The target surface covered by this binder is largely hydrophobic, made of helices and neighboring loops, with a few charged side chains around its edges. It belongs to an NAD(P)-binding domain-containing protein from Myxococcia, and the sequence shown may be just one domain. The 63-residue minibinder lays two helices across it.

Target sequence: MRVFVAGATGATGAVFVPLAAARGHELRLHVRPQTAARHAFGQDPRAQVLDLADHDALDAAVRGCDAVVSLVGTMRARFGAGDTYESADIGSTRQLVEAAKREGVSRFLLLSSFGAGGMGAYLKMKGECERIVREAPGLRWTIFRPAALVSPEGEAGGAHGKREVPAVAVAAGALMRRLPGLRDMADDWRPIPLEVLATAMVAVLETPRDNCILSGRDLWPLGGA

Starting binder sequence: MSRREEIRELREEIREVIEMLKEEIRELDKQPPTPETEMERDIYRYALQKAYSAFDKAEKALQ

All structures and outcomes here are computed, with no affinity ever measured. Each variant adds one mutation to the best design so far, initially the starting binder, and is compared with it. In what follows, residues numbered up to 63 are the binder's, and higher numbers are the target's.

In the binder's second helix, Ile43 rests against the target's Phe114 and Trp189. Is the I43F variant expected to bind less well than the starting design? Yes, weaker binding is predicted. Phenylalanine keeps both partners and also reaches Tyr122, Leu123 and Ala147, while Glu40 loses its salt bridge to Arg163. The rigid ring may be awkward to accommodate here despite the added contacts, and it is not kept.

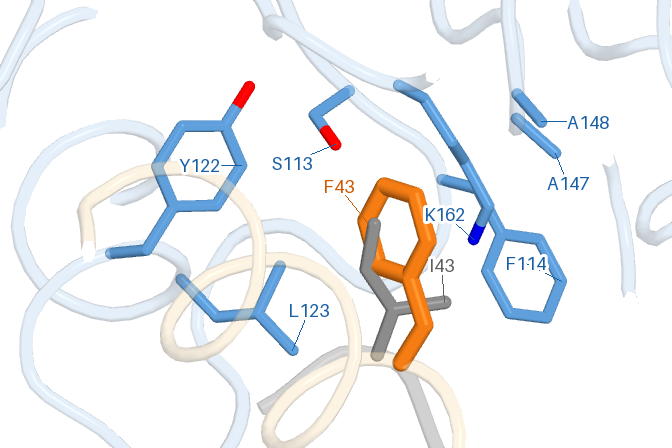
I43F is shown near the target's Phe114, Tyr122 and Leu123, with the old side chain gray, the new one orange and target residues blue. Throughout, dashed lines are the polar contacts of just the one model drawn; only those that persist from model to model count as bonds in the text.

Met39, a turn earlier, lies against the target's Tyr122. Is M39N harmful or helpful? Very harmful, according to the prediction. Asparagine still meets Tyr122 and Leu21 gains Met176, but the Pro35–Phe79 contact, the Glu38–Tyr85 hydrogen bond and the Glu40–Arg163 salt bridge all disappear. A polar amide may be costly to bury beside the ring and could unsettle this end of the helix. Methionine stays.

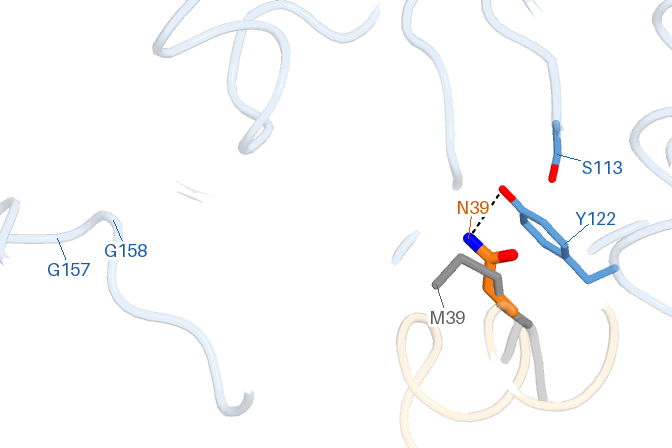
M39N is shown with the target's Ser113 and Tyr122.

Glu36, near the start of the second helix, only grazes the target's Met75 and Arg76. Where does E36L stand relative to the best design so far? Level with it, in predicted binding. Leucine finds no lasting partner, probably because this position is peripheral. The Glu40–Arg163 salt bridge is lost again, this time without evident cost. The mutation is not kept.

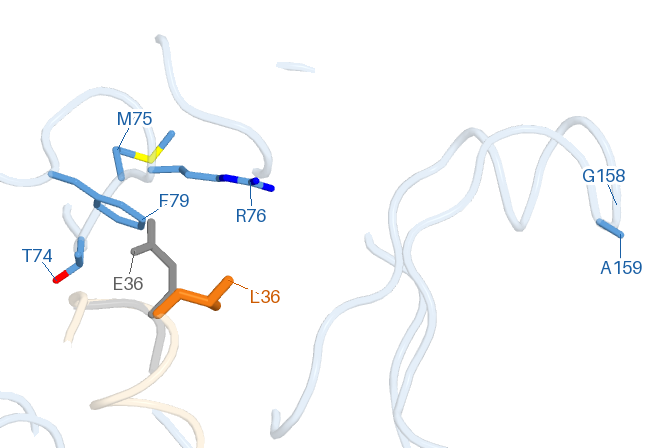
E36L is shown with the target's Met75, Arg76 and Phe79.

The binder's Asp42 nestles against Gly120, Tyr122 and Leu123 and hydrogen-bonds to the backbone of Ala121, Tyr122 and Leu123. Good or bad for binding: D42E? Bad, the prediction says. Glutamate makes the same contacts, while Glu38 loses its bond to Tyr85 and Leu21 gains Met176. A carboxylate suits the exposed backbone NH groups where a target helix begins, but the extra methylene may strain that fit. Aspartate is retained.

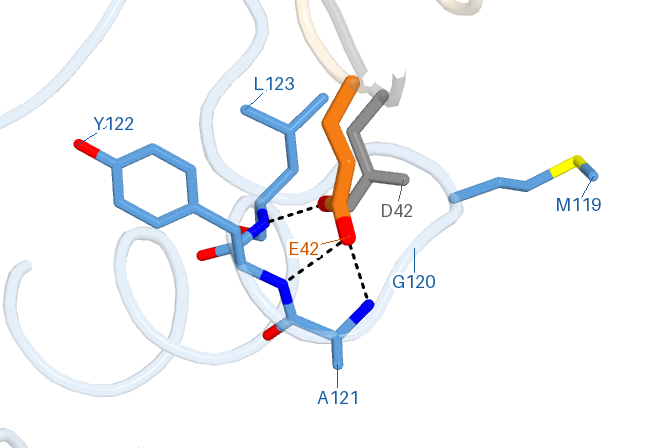
D42E is shown with the target's Gly120, Ala121, Tyr122 and Leu123.

On the binder's first helix, Val17 sits against the target's Leu175 and Met176. Is V17S an upgrade over the best design so far? No, it is predicted to be a large downgrade. The variant cannot be placed reliably on the target, so its contacts are unknown. Replacing a branched hydrocarbon with a small polar side chain probably removes a hydrophobic anchor. Valine stays.

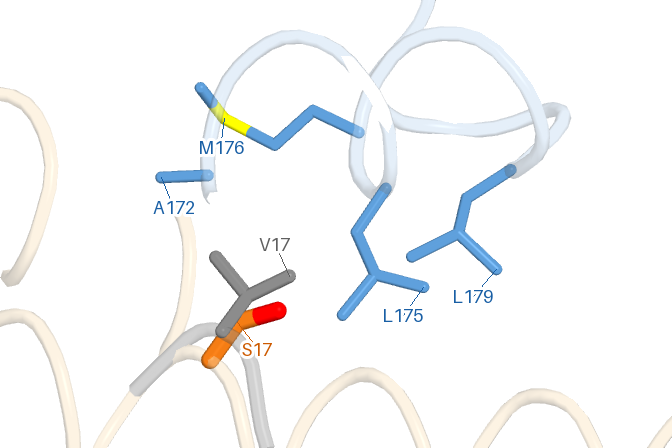
V17S, laid onto the earlier design's pose, is shown with the target's Ala172, Leu175, Met176 and Leu179.

Glu36 has only its faint contact with Met75 and Arg76. Is E36D, which shortens the side chain but keeps its charge, expected to weaken binding? No, comparable binding is expected. Aspartate merely brushes the target's Lys162. With leucine also tolerated, neither charge nor length seems to matter much here, and the design stays as it is.

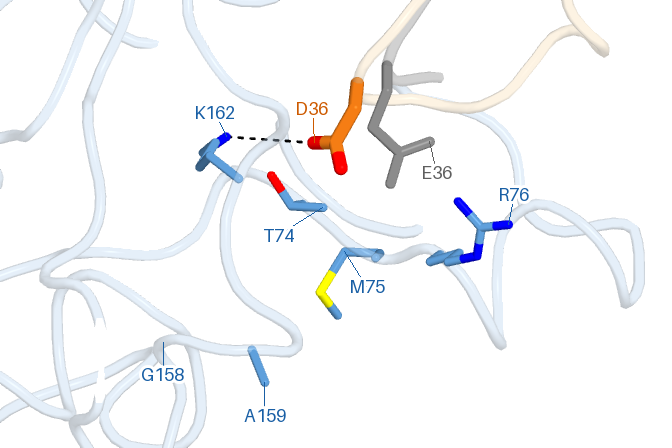
E36D is shown with the target's Met75, Arg76 and Lys162.

Next door, the binder's Pro35 lies against Thr74, Arg76 and Phe79. Does P35F harm or help? Neither, in the prediction. Phenylalanine keeps Thr74 and trades the other partners for Met75, Tyr85 and Tyr122. The tip of the helix seems to have room for a large ring, with the new contacts perhaps just offsetting the old. Proline remains.

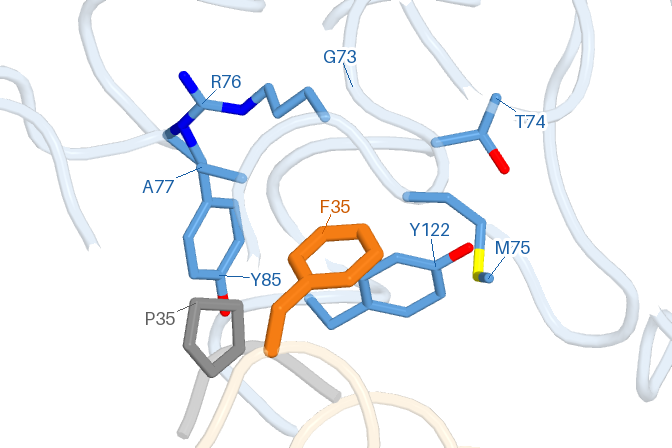
P35F is shown with the target's Thr74, Met75, Tyr85 and Tyr122.

P35E puts a negative charge in place of that proline beside Thr74, Arg76 and Phe79. How does this variant compare with the best design so far? The two are predicted to be level. Glutamate meets Gly73, Tyr85 and Tyr122 but comes close to the like-charged Asp89. Elsewhere, Glu38 picks up Arg78 and Ile43 picks up Ala147. Added contacts may balance the repulsion, and the mutation is left out.

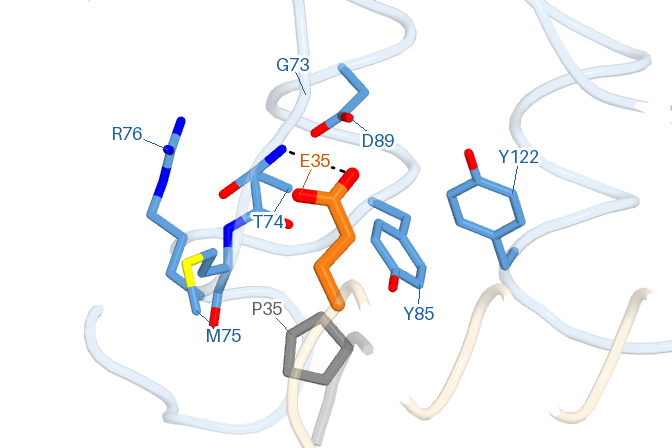
P35E is shown with the target's Gly73, Tyr85, Asp89 and Tyr122.

I43L moves the branch point of the side chain that touches Phe114 and Trp189. Is that good or bad for predicted binding? Neither good nor bad. Leucine holds only Phe114, and the Glu40–Arg163 salt bridge drops out. Exact packing at position 43 appears dispensable, and leucine may fit more easily than the stiff phenylalanine ring. Isoleucine is kept.

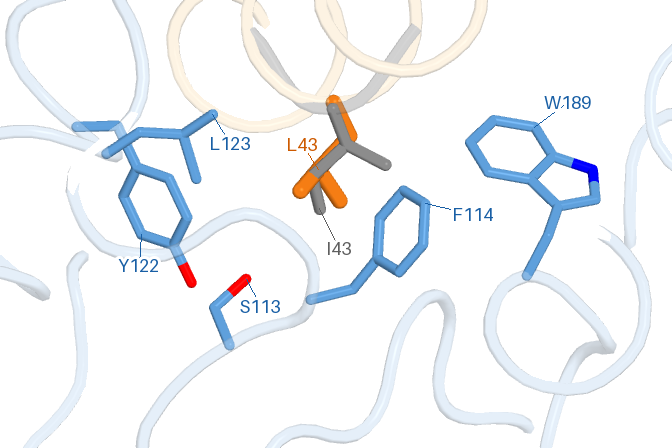
I43L is shown with the target's Phe114 and Trp189.

Midway along the second helix, the binder's Ala47 contacts Met185 and Trp189. Is A47P an upgrade? Yes, it is a predicted upgrade, and it is carried forward. Proline keeps both partners and adds Met176. Glu13 gains Leu175, Leu21 gains Ala172, and Ile43 gives up its packing on Phe114 and Trp189 while its backbone forms a hydrogen bond to Trp189.

Proline usually disrupts a helix because it lacks the NH that bonds to the carbonyl four residues earlier. Here that may be useful, freeing the carbonyl of Ile43 to accept a bond from the tryptophan while the proline ring fills hydrophobic space.

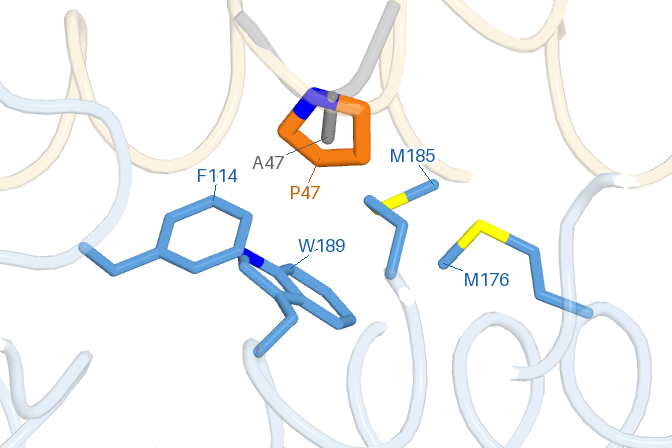
A47P is shown with the target's Met176, Met185 and Trp189.

Leu10, in the binder's first helix, leans on the target's Leu179. Is L10E expected to bind less well than the best design so far, which now carries Pro47? No, better binding is predicted, and this mutation is kept too. Glutamate still touches Leu179, presumably through its methylene groups. Far away, Glu40 gains packing and a salt bridge with Lys162. An exposed edge may suit a charged residue, but the local contacts do not explain the gain.

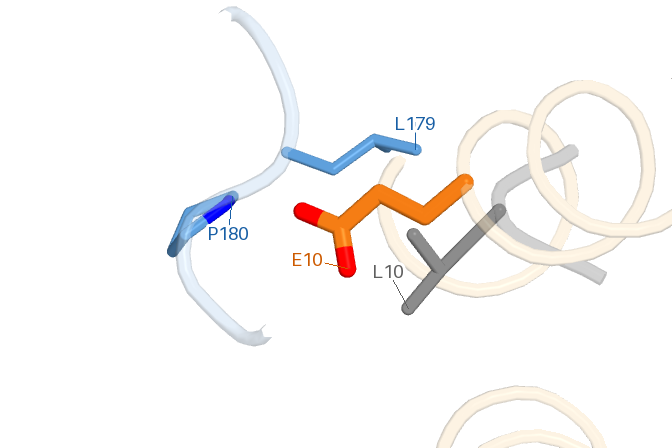
L10E is shown with the target's Leu179 and Pro180.

With Glu10 and Pro47 in place, Ile43 engages the target through its backbone bond to Trp189. Is I43R harmful or helpful? Neither, as modelled. Arginine preserves that bond, lies against Ala147, and hydrogen-bonds to Ser113, Tyr122 and the Ala147 backbone. Its flexibility probably lets it reach these partners, but the cost of pulling a charge out of water may cancel the benefit. It is not adopted.

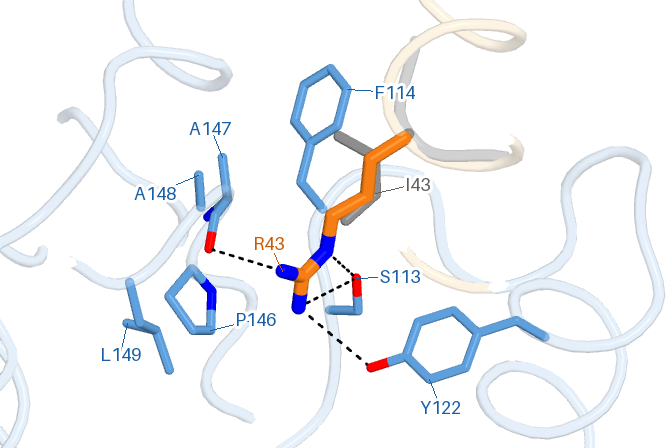
I43R is shown with the target's Ser113, Tyr122 and Ala147.

In the current design, Pro35 contacts Arg76 and Phe79. Where does P35E stand when made on this background? Level with the best design so far in predicted binding, so it is again set aside. Glutamate touches Thr74, Met75, Phe79, Tyr85 and Tyr122 and hydrogen-bonds to the Met75 backbone. It remains close to Asp89, whose charge may offset those gains.

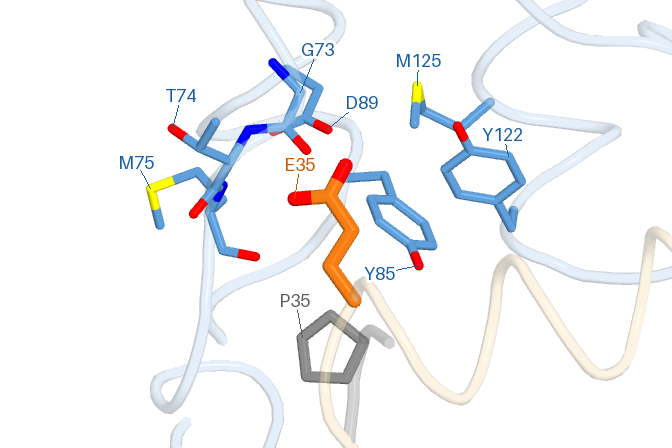
P35E is shown with the target's Thr74, Met75, Tyr85, Asp89 and Tyr122.

The binder's Met20, in the first helix, covers Val168, Ala171 and Ala172. Good or bad for binding: M20L? The prediction is neither. Leucine covers the same residues, suggesting that this shallow nonpolar patch accepts either hydrophobic shape. Glu40 loses its packing on Lys162 without apparent penalty. Methionine remains.

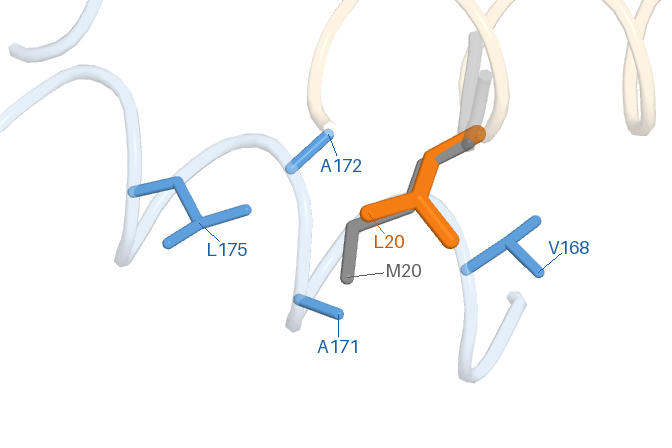
M20L is shown with the target's Val168, Ala171 and Ala172.

Arg45, in the second helix, just skims the target's Met119 and Gly120. Is R45K an upgrade over the best design so far? No, it is predicted to be a sideways move. Lysine keeps the positive charge and makes no persistent contact. Arginine probably contributes little to the interface in the first place, and it is left unchanged.

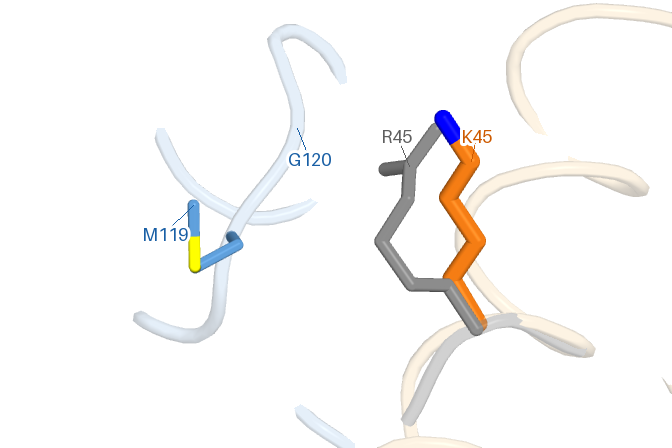
R45K is shown with the target's Met119 and Gly120.

The binder's Tyr46 lies across Phe114, Gly115 and Met185. Is weaker binding predicted for Y46F, which removes its hydroxyl? No, similar binding is expected. Phenylalanine holds those partners and adds Leu123, while Glu40 stops packing on Lys162. The ring appears to do the work here, with little need for the hydroxyl. Tyrosine stays.

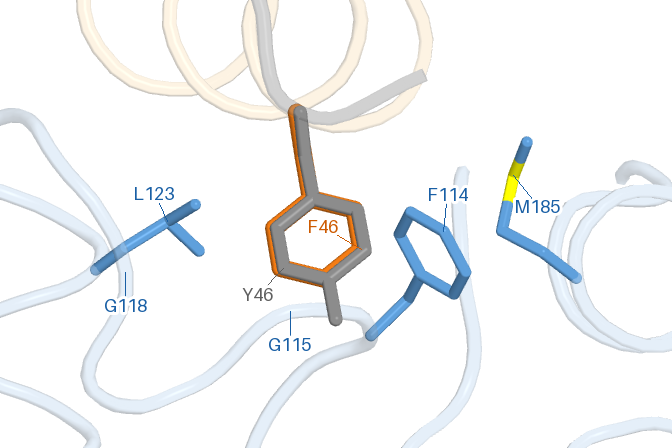
Y46F is shown with the target's Phe114, Gly115, Leu123 and Met185.

Met39 still rests against the target's Tyr122. Does cutting it back with M39A harm or help? Neither, by prediction, so methionine is retained. Even alanine touches Tyr122. The earlier setback with asparagine therefore seems to reflect its polarity or its poorer fit in a helix more than lost bulk, although the two mutations are made on different backgrounds.

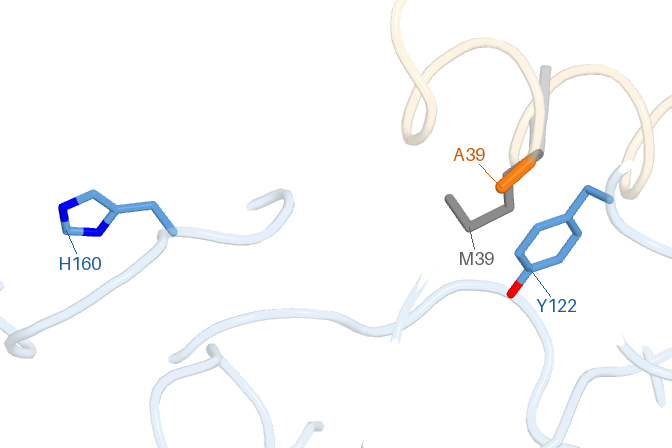
M39A is shown with the target's Tyr122 and His160.

The binder's Glu38 now makes only glancing contact with Tyr85, Ala121 and Tyr122. Where does E38W stand against the best design so far? Level with it in predicted binding, and it is not kept. Tryptophan just brushes Phe79, Ala121 and Tyr122, probably burying too little of its ring to matter. Glu40 switches from Lys162 to a salt bridge with Arg163, suggesting that neither pairing is essential.

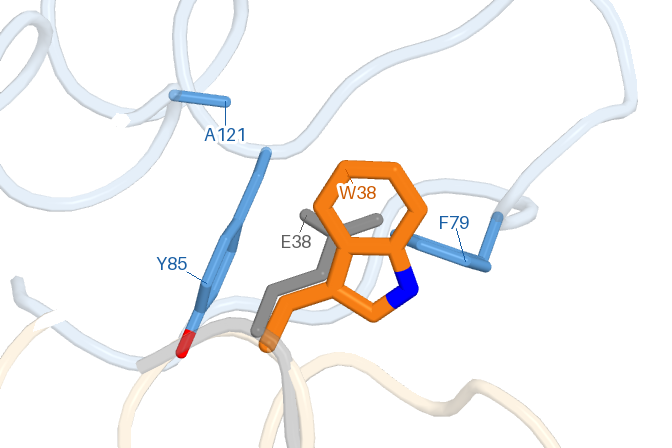
E38W is shown with the target's Phe79, Tyr85 and Ala121.

The best design overall carries A47P and L10E. It is predicted to bind far better than the starting design, and its interface is modelled with confidence.

Final binder sequence: MSRREEIREEREEIREVIEMLKEEIRELDKQPPTPETEMERDIYRYPLQKAYSAFDKAEKALQ

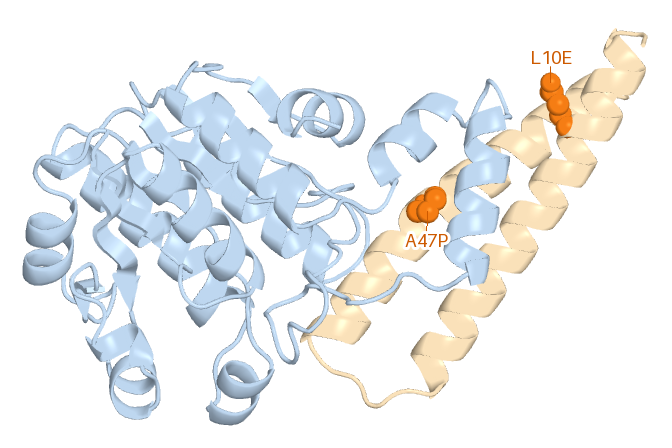
The whole final complex is shown with the target pale blue, the binder pale orange, and the side chains that differ from the start as orange spheres.

What does this target want from a binder? On the first helix, the predictions favor valine at 17 against Leu175 and Met176, methionine or leucine at 20, and glutamate over leucine at 10. On the second, they favor aspartate at 42 to meet the backbone of Ala121 through Leu123, an aromatic ring at 46 over Phe114, and proline at 47 against Met176, Met185 and Trp189, with the backbone of residue 43 bonding to that tryptophan. Position 39 does well with nonpolar methionine or alanine beside Tyr122.

The predictions argue against serine at 17, asparagine at 39, the longer glutamate at 42 and phenylalanine at 43. Positions 35, 36, 38 and 45 tolerate the mutations tried without benefiting from them, and extra contacts alone are no guarantee of better predicted binding.